# Reading a minibinder's interface with an HD domain-containing protein

The target, an HD domain-containing protein from Desulfovibrionaceae: MTIDIMGHRERFLAFVENYVAGAQNGPLRLKVEHSFRVLEHAELLATTELSAAPEAADQETARAALLAALYHDCGRFPQFRDYHTFMDAQSVDHAQLGVDVIREQGFLRSEPDRVRELVETAVRLHNRYALPPDLTPEARLIADMVRDADKLDILRIMVEHLDGALPEKDSVFLSVRDDPDAWTPSVVADVLAGRVARYGDLRYVNDFRLLLGTWLHELNFPATREALARSGLMNTVLDGLPHAPEVDKAAAYLRGLLPGRTTDSAREASDVQNLKK

The starting 94-residue minibinder: MKLTKKEKEKEKELKEKVVKFIYLIINIDREKIGKANPPFVLILLANKFGSSEKDKKIIRKLIKYVLKNYKDYKNEEDFKRAKKLAKEILKLLN

Here is the predicted structure of the unmutated complex.
Amino acid sequence: MTIDIMGHRERFLAFVENYVAGAQNGPLRLKVEHSFRVLEHAELLATTELSAAPEAADQETARAALLAALYHDCGRFPQFRDYHTFMDAQSVDHAQLGVDVIREQGFLRSEPDRVRELVETAVRLHNRYALPPDLTPEARLIADMVRDADKLDILRIMVEHLDGALPEKDSVFLSVRDDPDAWTPSVVADVLAGRVARYGDLRYVNDFRLLLGTWLHELNFPATREALARSGLMNTVLDGLPHAPEVDKAAAYLRGLLPGRTTDSAREASDVQNLKK
Amino acid sequence: MKLTKKEKEKEKELKEKVVKFIYLIINIDREKIGKANPPFVLILLANKFGSSEKDKKIIRKLIKYVLKNYKDYKNEEDFKRAKKLAKEILKLLN
Repeated sequence: MTIDIMGHRERFLAFVENYVAGAQNGPLRLKVEHSFRVLEHAELLATTELSAAPEAADQETARAALLAALYHDCGRFPQFRDYHTFMDAQSVDHAQLGVDVIREQGFLRSEPDRVRELVETAVRLHNRYALPPDLTPEARLIADMVRDADKLDILRIMVEHLDGALPEKDSVFLSVRDDPDAWTPSVVADVLAGRVARYGDLRYVNDFRLLLGTWLHELNFPATREALARSGLMNTVLDGLPHAPEVDKAAAYLRGLLPGRTTDSAREASDVQNLKK
Repeated sequence: MKLTKKEKEKEKELKEKVVKFIYLIINIDREKIGKANPPFVLILLANKFGSSEKDKKIIRKLIKYVLKNYKDYKNEEDFKRAKKLAKEILKLLN
């Protein structure tokens, strides 16, 4: 199944050039890059998860997932222009604004009505923690693919900040202390209880590492967990933790949530080592 | 323009309190409203808050909006903490 969305990529780029042309639009450039990486993750998820079910073979469904991923954050551009913030609480719901942008720009004018409805639903709902219970299975599937694809790229960006890859890694970024030997016991307790940790409880960089690990509980697809495992991102997060009994236990719990190597994969890695000899 | 040591400390305290305030609202958004706002975007934006009059105006508007429109959550611990923190932030803006 080959899905060609080159025309949509070109429409999106033309649209965002109106917003990123200024010297001080670094945050908007990050959103452009983010949108394309989310699209890449959605391509993987659609290929993997849709081929496993009869409805997943529908090219329109796969096409809707890719378009929803590409356009999911398009509301961020007028949101930032008009309100100078990415906070929905002070401005406008960027997800609904994204639907308004899609309609105003005519991004989906060449698509069937079914594809347009699926894309708009997924974009409108991508910022919801829980989806409405009355969604059709297809609409739910597409929305969950966008949400998982989005988390994969956000996690990558956060990990790059932890490693100092971003130029603005200062102590104020996360409102946490960079003490490599400190952590907050309540954050460890949340991890061990299988809960998603709370941003308000963070005191140390290690608490943030633990919080990122708890995002594993929010992923909707096995393919997402596999992609995360292959990326090495979670290893980077967890390997930075101090070696203390409770922290080691929390790290082991989180590693156990990732797909492990199969017996064949472990044998394959061993075979590579033998060839090097 | 060169900030004094005291002005740099005040600006750092302001940024830390604004980030924490935002975290508390994100928790309410997630747990009570059902929105999963990506925190990296908000953290990056919060680090742009300085002591300019434009930044102070934005922070005041954010606080005013939140206190007015989240009052249905007044009994939630995160809102109580956010309200206390908002008072401290407003003091720093003066």

The target's site is mostly helical, with loops contributing, and mixes nonpolar residues (M87, I154, Y199) with charged ones (R76, D88, R198). Every structure and binding verdict here is computed, not measured. Replacements are made in the binder, always on the template, the best design so far.

## Round 1: R30->Y, D78->R

The starting binder has no reliable pose, so neither R30 (helix 1) nor D78 (helix 4) has known partners. What do these replacements do?

Prediction: The variant underperforms in silico and is dropped. Its pose is also uncertain, so contacts offer no explanation.

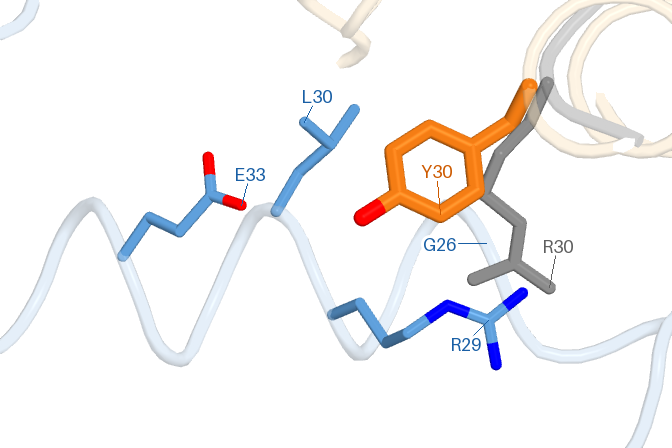
R30->Y near target R29, L30 and E33, with the old binder overlaid on the new pose (old side chain gray, new orange, target blue). The close-ups each come from a single predicted structure, whose polar contacts are dashed; the discussion ignores those that don't recur across predictions.

## Round 2: N27->D, N37->D

N27 (helix 1) and N37 (a loop) likewise lack assignable contacts. How do two acids fare?

Prediction: The modelled interface improves greatly, making this the template. D27 rests against target R198 and Y199 and hydrogen-bonds to the Y199 and G200 backbone. D37 forms a salt bridge with target R76, though near the like-charged D88. Either acid, or both, may settle the pose.

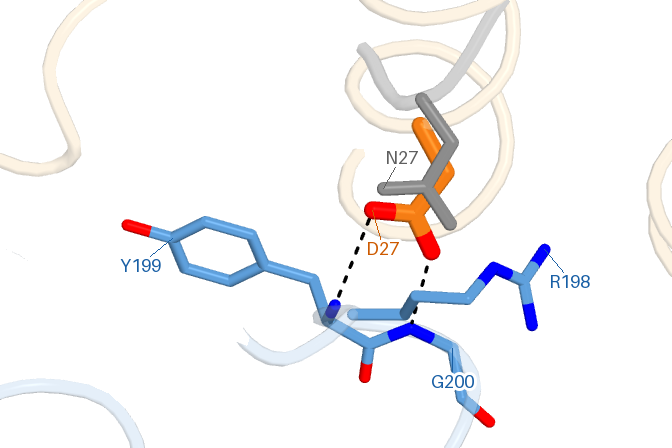
N27->D with target R198, Y199 and G200.

## Round 3: Y23->M

Y23, in helix 1, lies against target Y199 and hydrogen-bonds to the V172 backbone. What does methionine change?

Prediction: The two designs are about level, and the template stays. M23 loses the hydrogen bond but still meets Y199, so packing is probably enough here.

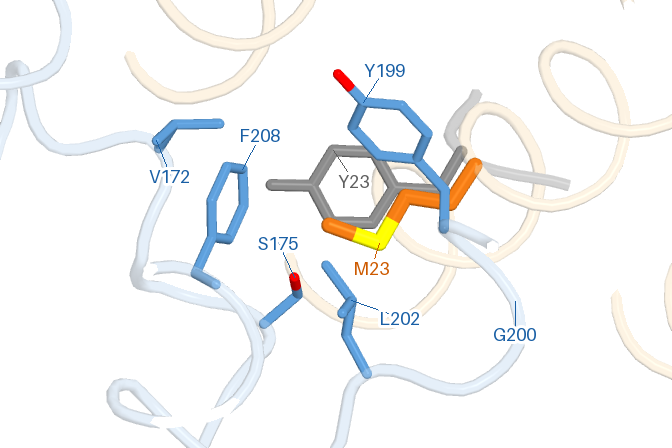
Y23->M with target V172, Y199 and F208.

## Round 4: I22->N, Y23->M, L62->H

I22 (helix 1) touches target M87, Y23 meets V172 and Y199, and L62 (helix 3) touches M87 and Q90. What happens when all three change?

Prediction: This design is superior by the score and becomes the template. N22 keeps M87 and hydrogen-bonds to target Q90, while H62 bonds to Q90 and the Y83 backbone. Since M23 alone is neutral, the polar pair plausibly helps by satisfying these polar groups, though their shares are unknown.

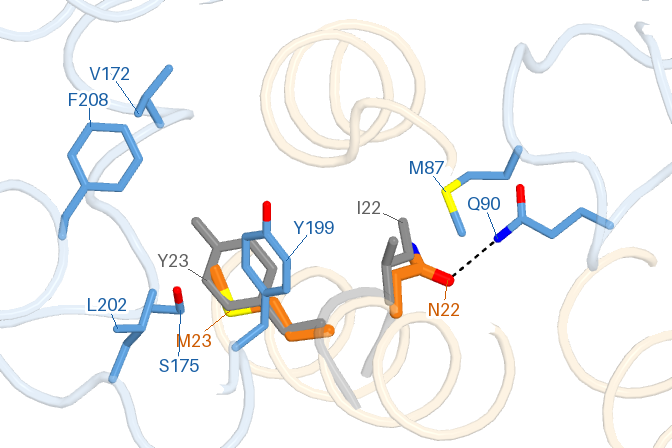
Y23->M and I22->N with target M87, Q90 and Y199.

## Round 5: M23->L, D37->N

M23 leans on target Y199, and D37 pairs with R76 close to D88. How do leucine and a neutral amide compare?

Prediction: Binding looks about equally likely, so neither is kept. L23 touches target L174 and Y199, while N37 only grazes D88. Losing an attraction and a repulsion together may even out.

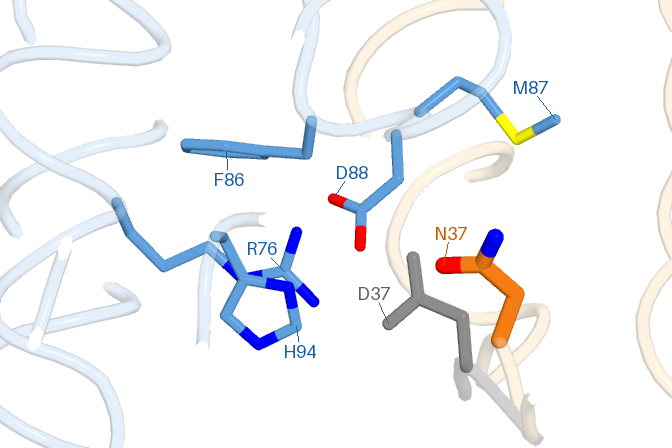
D37->N with target R76 and D88.

## Round 6: R81->S

R81, in helix 4, hydrogen-bonds to the backbone of target G200. Does a short serine make a difference?

Prediction: The modelled interface holds steady, and the template is unchanged. S81 has no lasting partner, suggesting that the bond is dispensable or offset by new packing elsewhere.

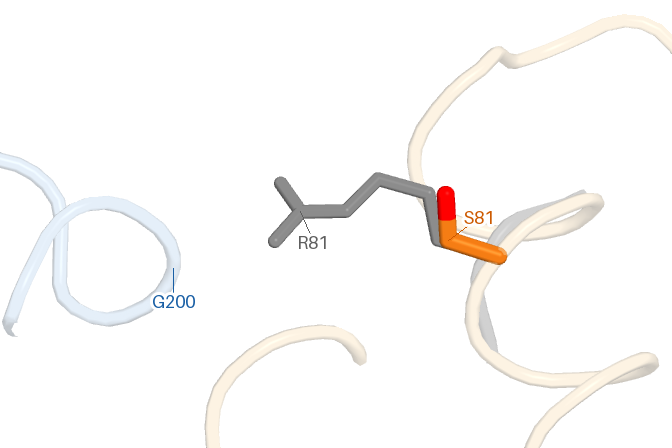
R81->S with target G200.

## Round 7: E16->P, N22->L, L24->F

In helix 1, E16 touches target L174, N22 meets M87 and bonds to Q90, and L24 brushes G200. What comes of three nonpolar replacements?

Prediction: The result is inferior by the score and is set aside. P16 and L22 retain the packing, and F24 settles against G200, but the hydrogen bonds from position 22 to Q90 and from binder H62 to target Y83 disappear. Those losses, or proline straining the helix, could be responsible.

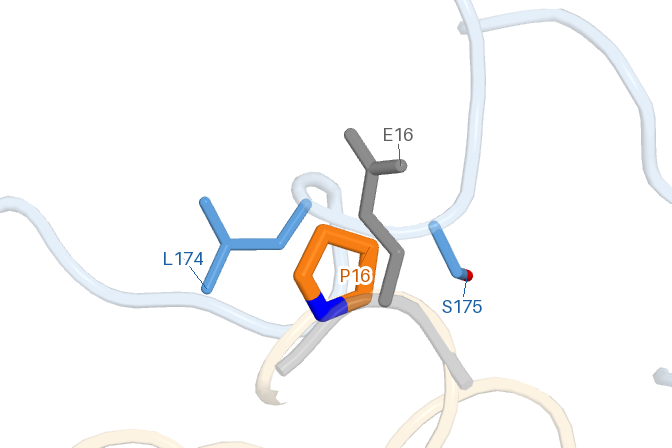
E16->P with target L174 and S175.

## Round 8: P38->D

P38, in the loop before helix 2, sits against target I154. How does a charge do here?

Prediction: The variant outperforms the template in silico and replaces it. D38 forms a salt bridge with target R76. Binder D37 gains a hydrogen bond to Y199 and no longer crowds D88, which now pairs with binder K35. The loop's charges appear better matched.

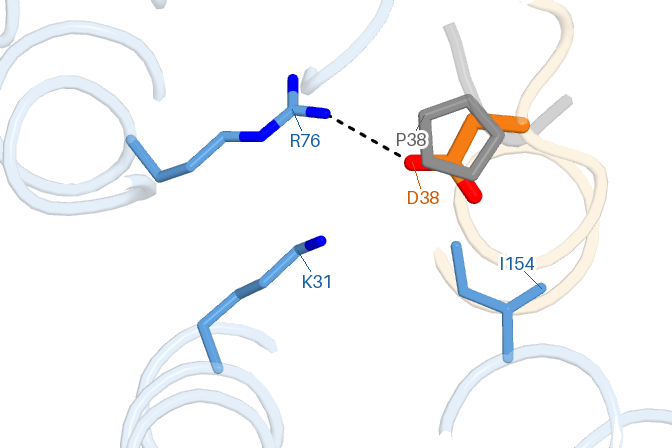
P38->D with target K31, R76 and I154.

## Round 9: K20->R, N22->I, D38->P

K20 (helix 1) touches target S175 and bonds to the L202 backbone, N22 meets M87 and Q90, and D38 pairs with R76. What is their combined effect once replaced?

Prediction: By the model, this binder is far less likely to bind, and it is discarded. R20 adds backbone hydrogen bonds, but I22 loses Q90, P38 loses R76, and binder D37 again approaches target D88. Undoing round 8 probably contributes, although no replacement is isolated here.

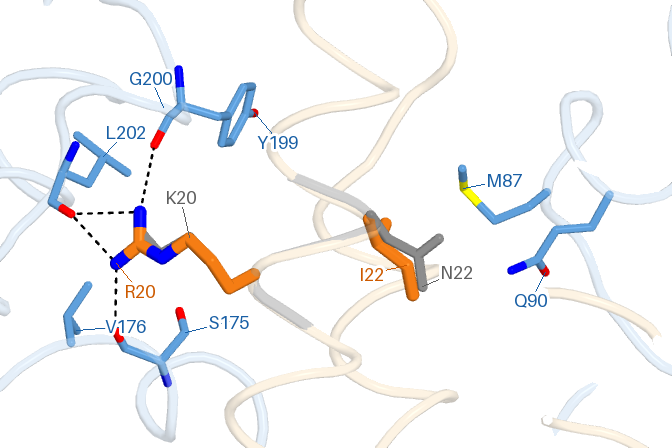
K20->R and N22->I with target M87, Q90, S175 and L202.

## Round 10: E31->P

E31, late in helix 1, forms a salt bridge with target R198. What does proline do there?

Prediction: The modelled interface deteriorates sharply, so E31 stays. P31 loses the bridge and scarcely reaches target Y129. Binder G34, K35 and D37 also lose polar contacts, suggesting that proline, which cannot donate a backbone hydrogen bond, distorts the helix end and adjoining loop.

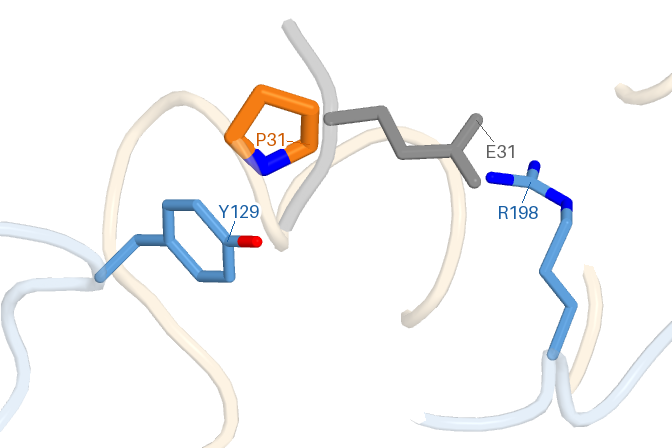
E31->P with target Y129 and R198.

## Round 11: I25->M, R30->E, Y70->W

I25 (helix 1) skims target A89, and Y70 (helix 3) rests on it. R30 lies along target Y129 and V196 and bonds to the A197 backbone. How does this trio of replacements fare?

Prediction: It underperforms badly in silico and is not kept. M25 and W70 find no stable partners, E30 hardly meets Y129, and the same loop contacts vanish as in round 10. Glutamate cannot donate arginine's hydrogen bond, which is one possible cause among the three changes.

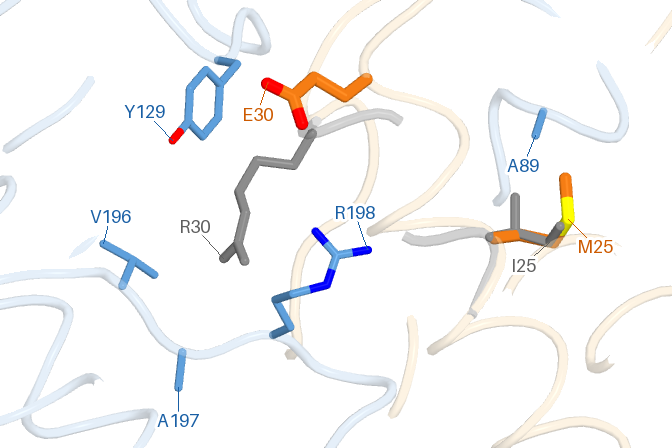
R30->E and I25->M with target A89, Y129, V196 and A197.

## Round 12: E16->Q, F40->Q

E16 touches target L174, while F40 (helix 2) nestles among target K31, H34, I154 and I157. What do two glutamines change?

Prediction: The variant roughly ties with the template, which stays. Q16 adds a bond to the L174 backbone, and Q40 bonds to K31 while still touching both isoleucines. New hydrogen bonds may compensate for reduced packing.

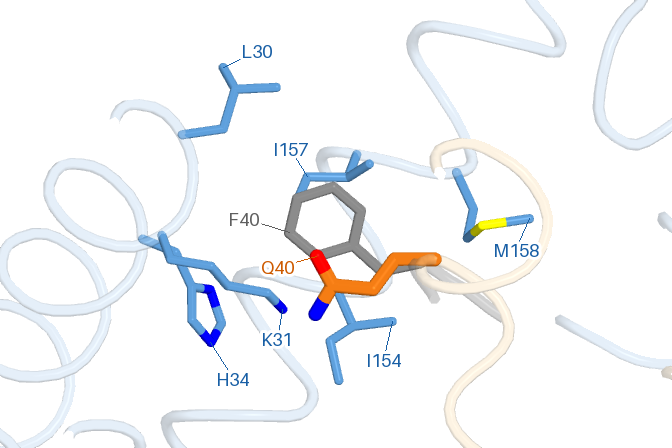
F40->Q with target K31, H34, I154 and I157.

## Round 13: I58->V

I58, in helix 3, contacts target H84. Does one carbon fewer matter?

Prediction: The designs are comparable by the score, and I58 remains. V58 still reaches H84, so the extra carbon seems unneeded.

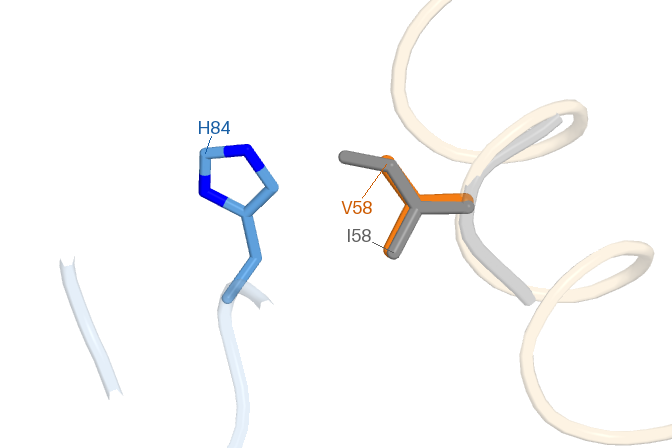
I58->V with target H84.

## Round 14: I43->L

I43, in helix 2, fits against target M158, H161 and V172. How does its isomer compare?

Prediction: The model sees little difference, and the template stands. L43 keeps H161 and V172 but loses M158, and neighbouring residues repack, apparently absorbing the change.

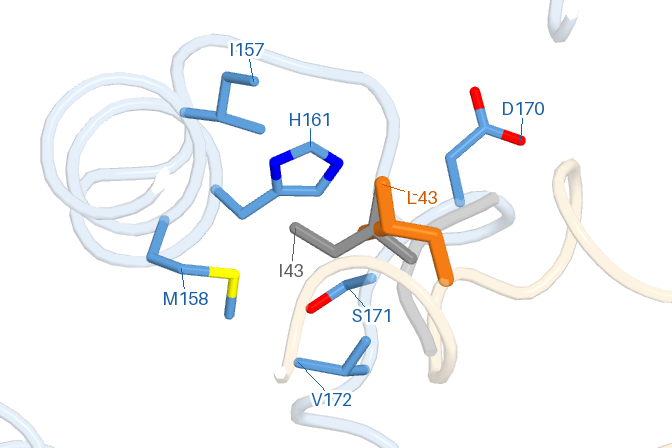
I43->L with target M158, H161 and V172.

## What this target wants

The best design is the round 8 template: MKLTKKEKEKEKELKEKVVKFNMLIIDIDREKIGKADDPFVLILLANKFGSSEKDKKIIRKHIKYVLKNYKDYKNEEDFKRAKKLAKEILKLLN

It carries I22->N, Y23->M, N27->D, N37->D, P38->D and L62->H. Its predicted interface is confident and far superior to the start.

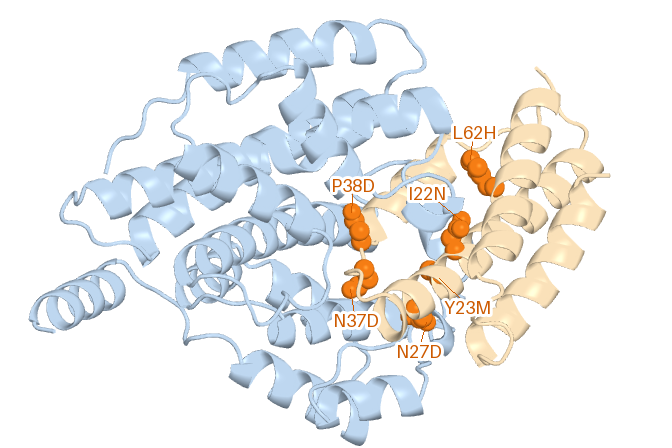
The final complex, target pale blue and binder pale orange, with side chains that differ from the start as orange spheres.

The predictions favor a polar network along the end of helix 1 and the following loop. Binder D27 bonds to the backbone of target Y199 and G200, R30 to that of A197, and D37 to Y199 and W215. Salt bridges join binder E31, K35 and D38 to target R198, D88 and R76, respectively. Hydrogen-bonding side chains at binder positions 22 and 62 appear to suit the edge around target Q90.

Nonpolar packing comes largely from binder P39 through L45, against target M87, I154, M158 and Y199, and from M23 against Y199. Binder positions 23, 43 and 58 tolerate the hydrophobic alternatives tried, while 40 and 81 seem permissive.

The modelled results argue against proline at binder position 31 or 38 and, less certainly, against an acid at 30 or a nonpolar side chain at 22.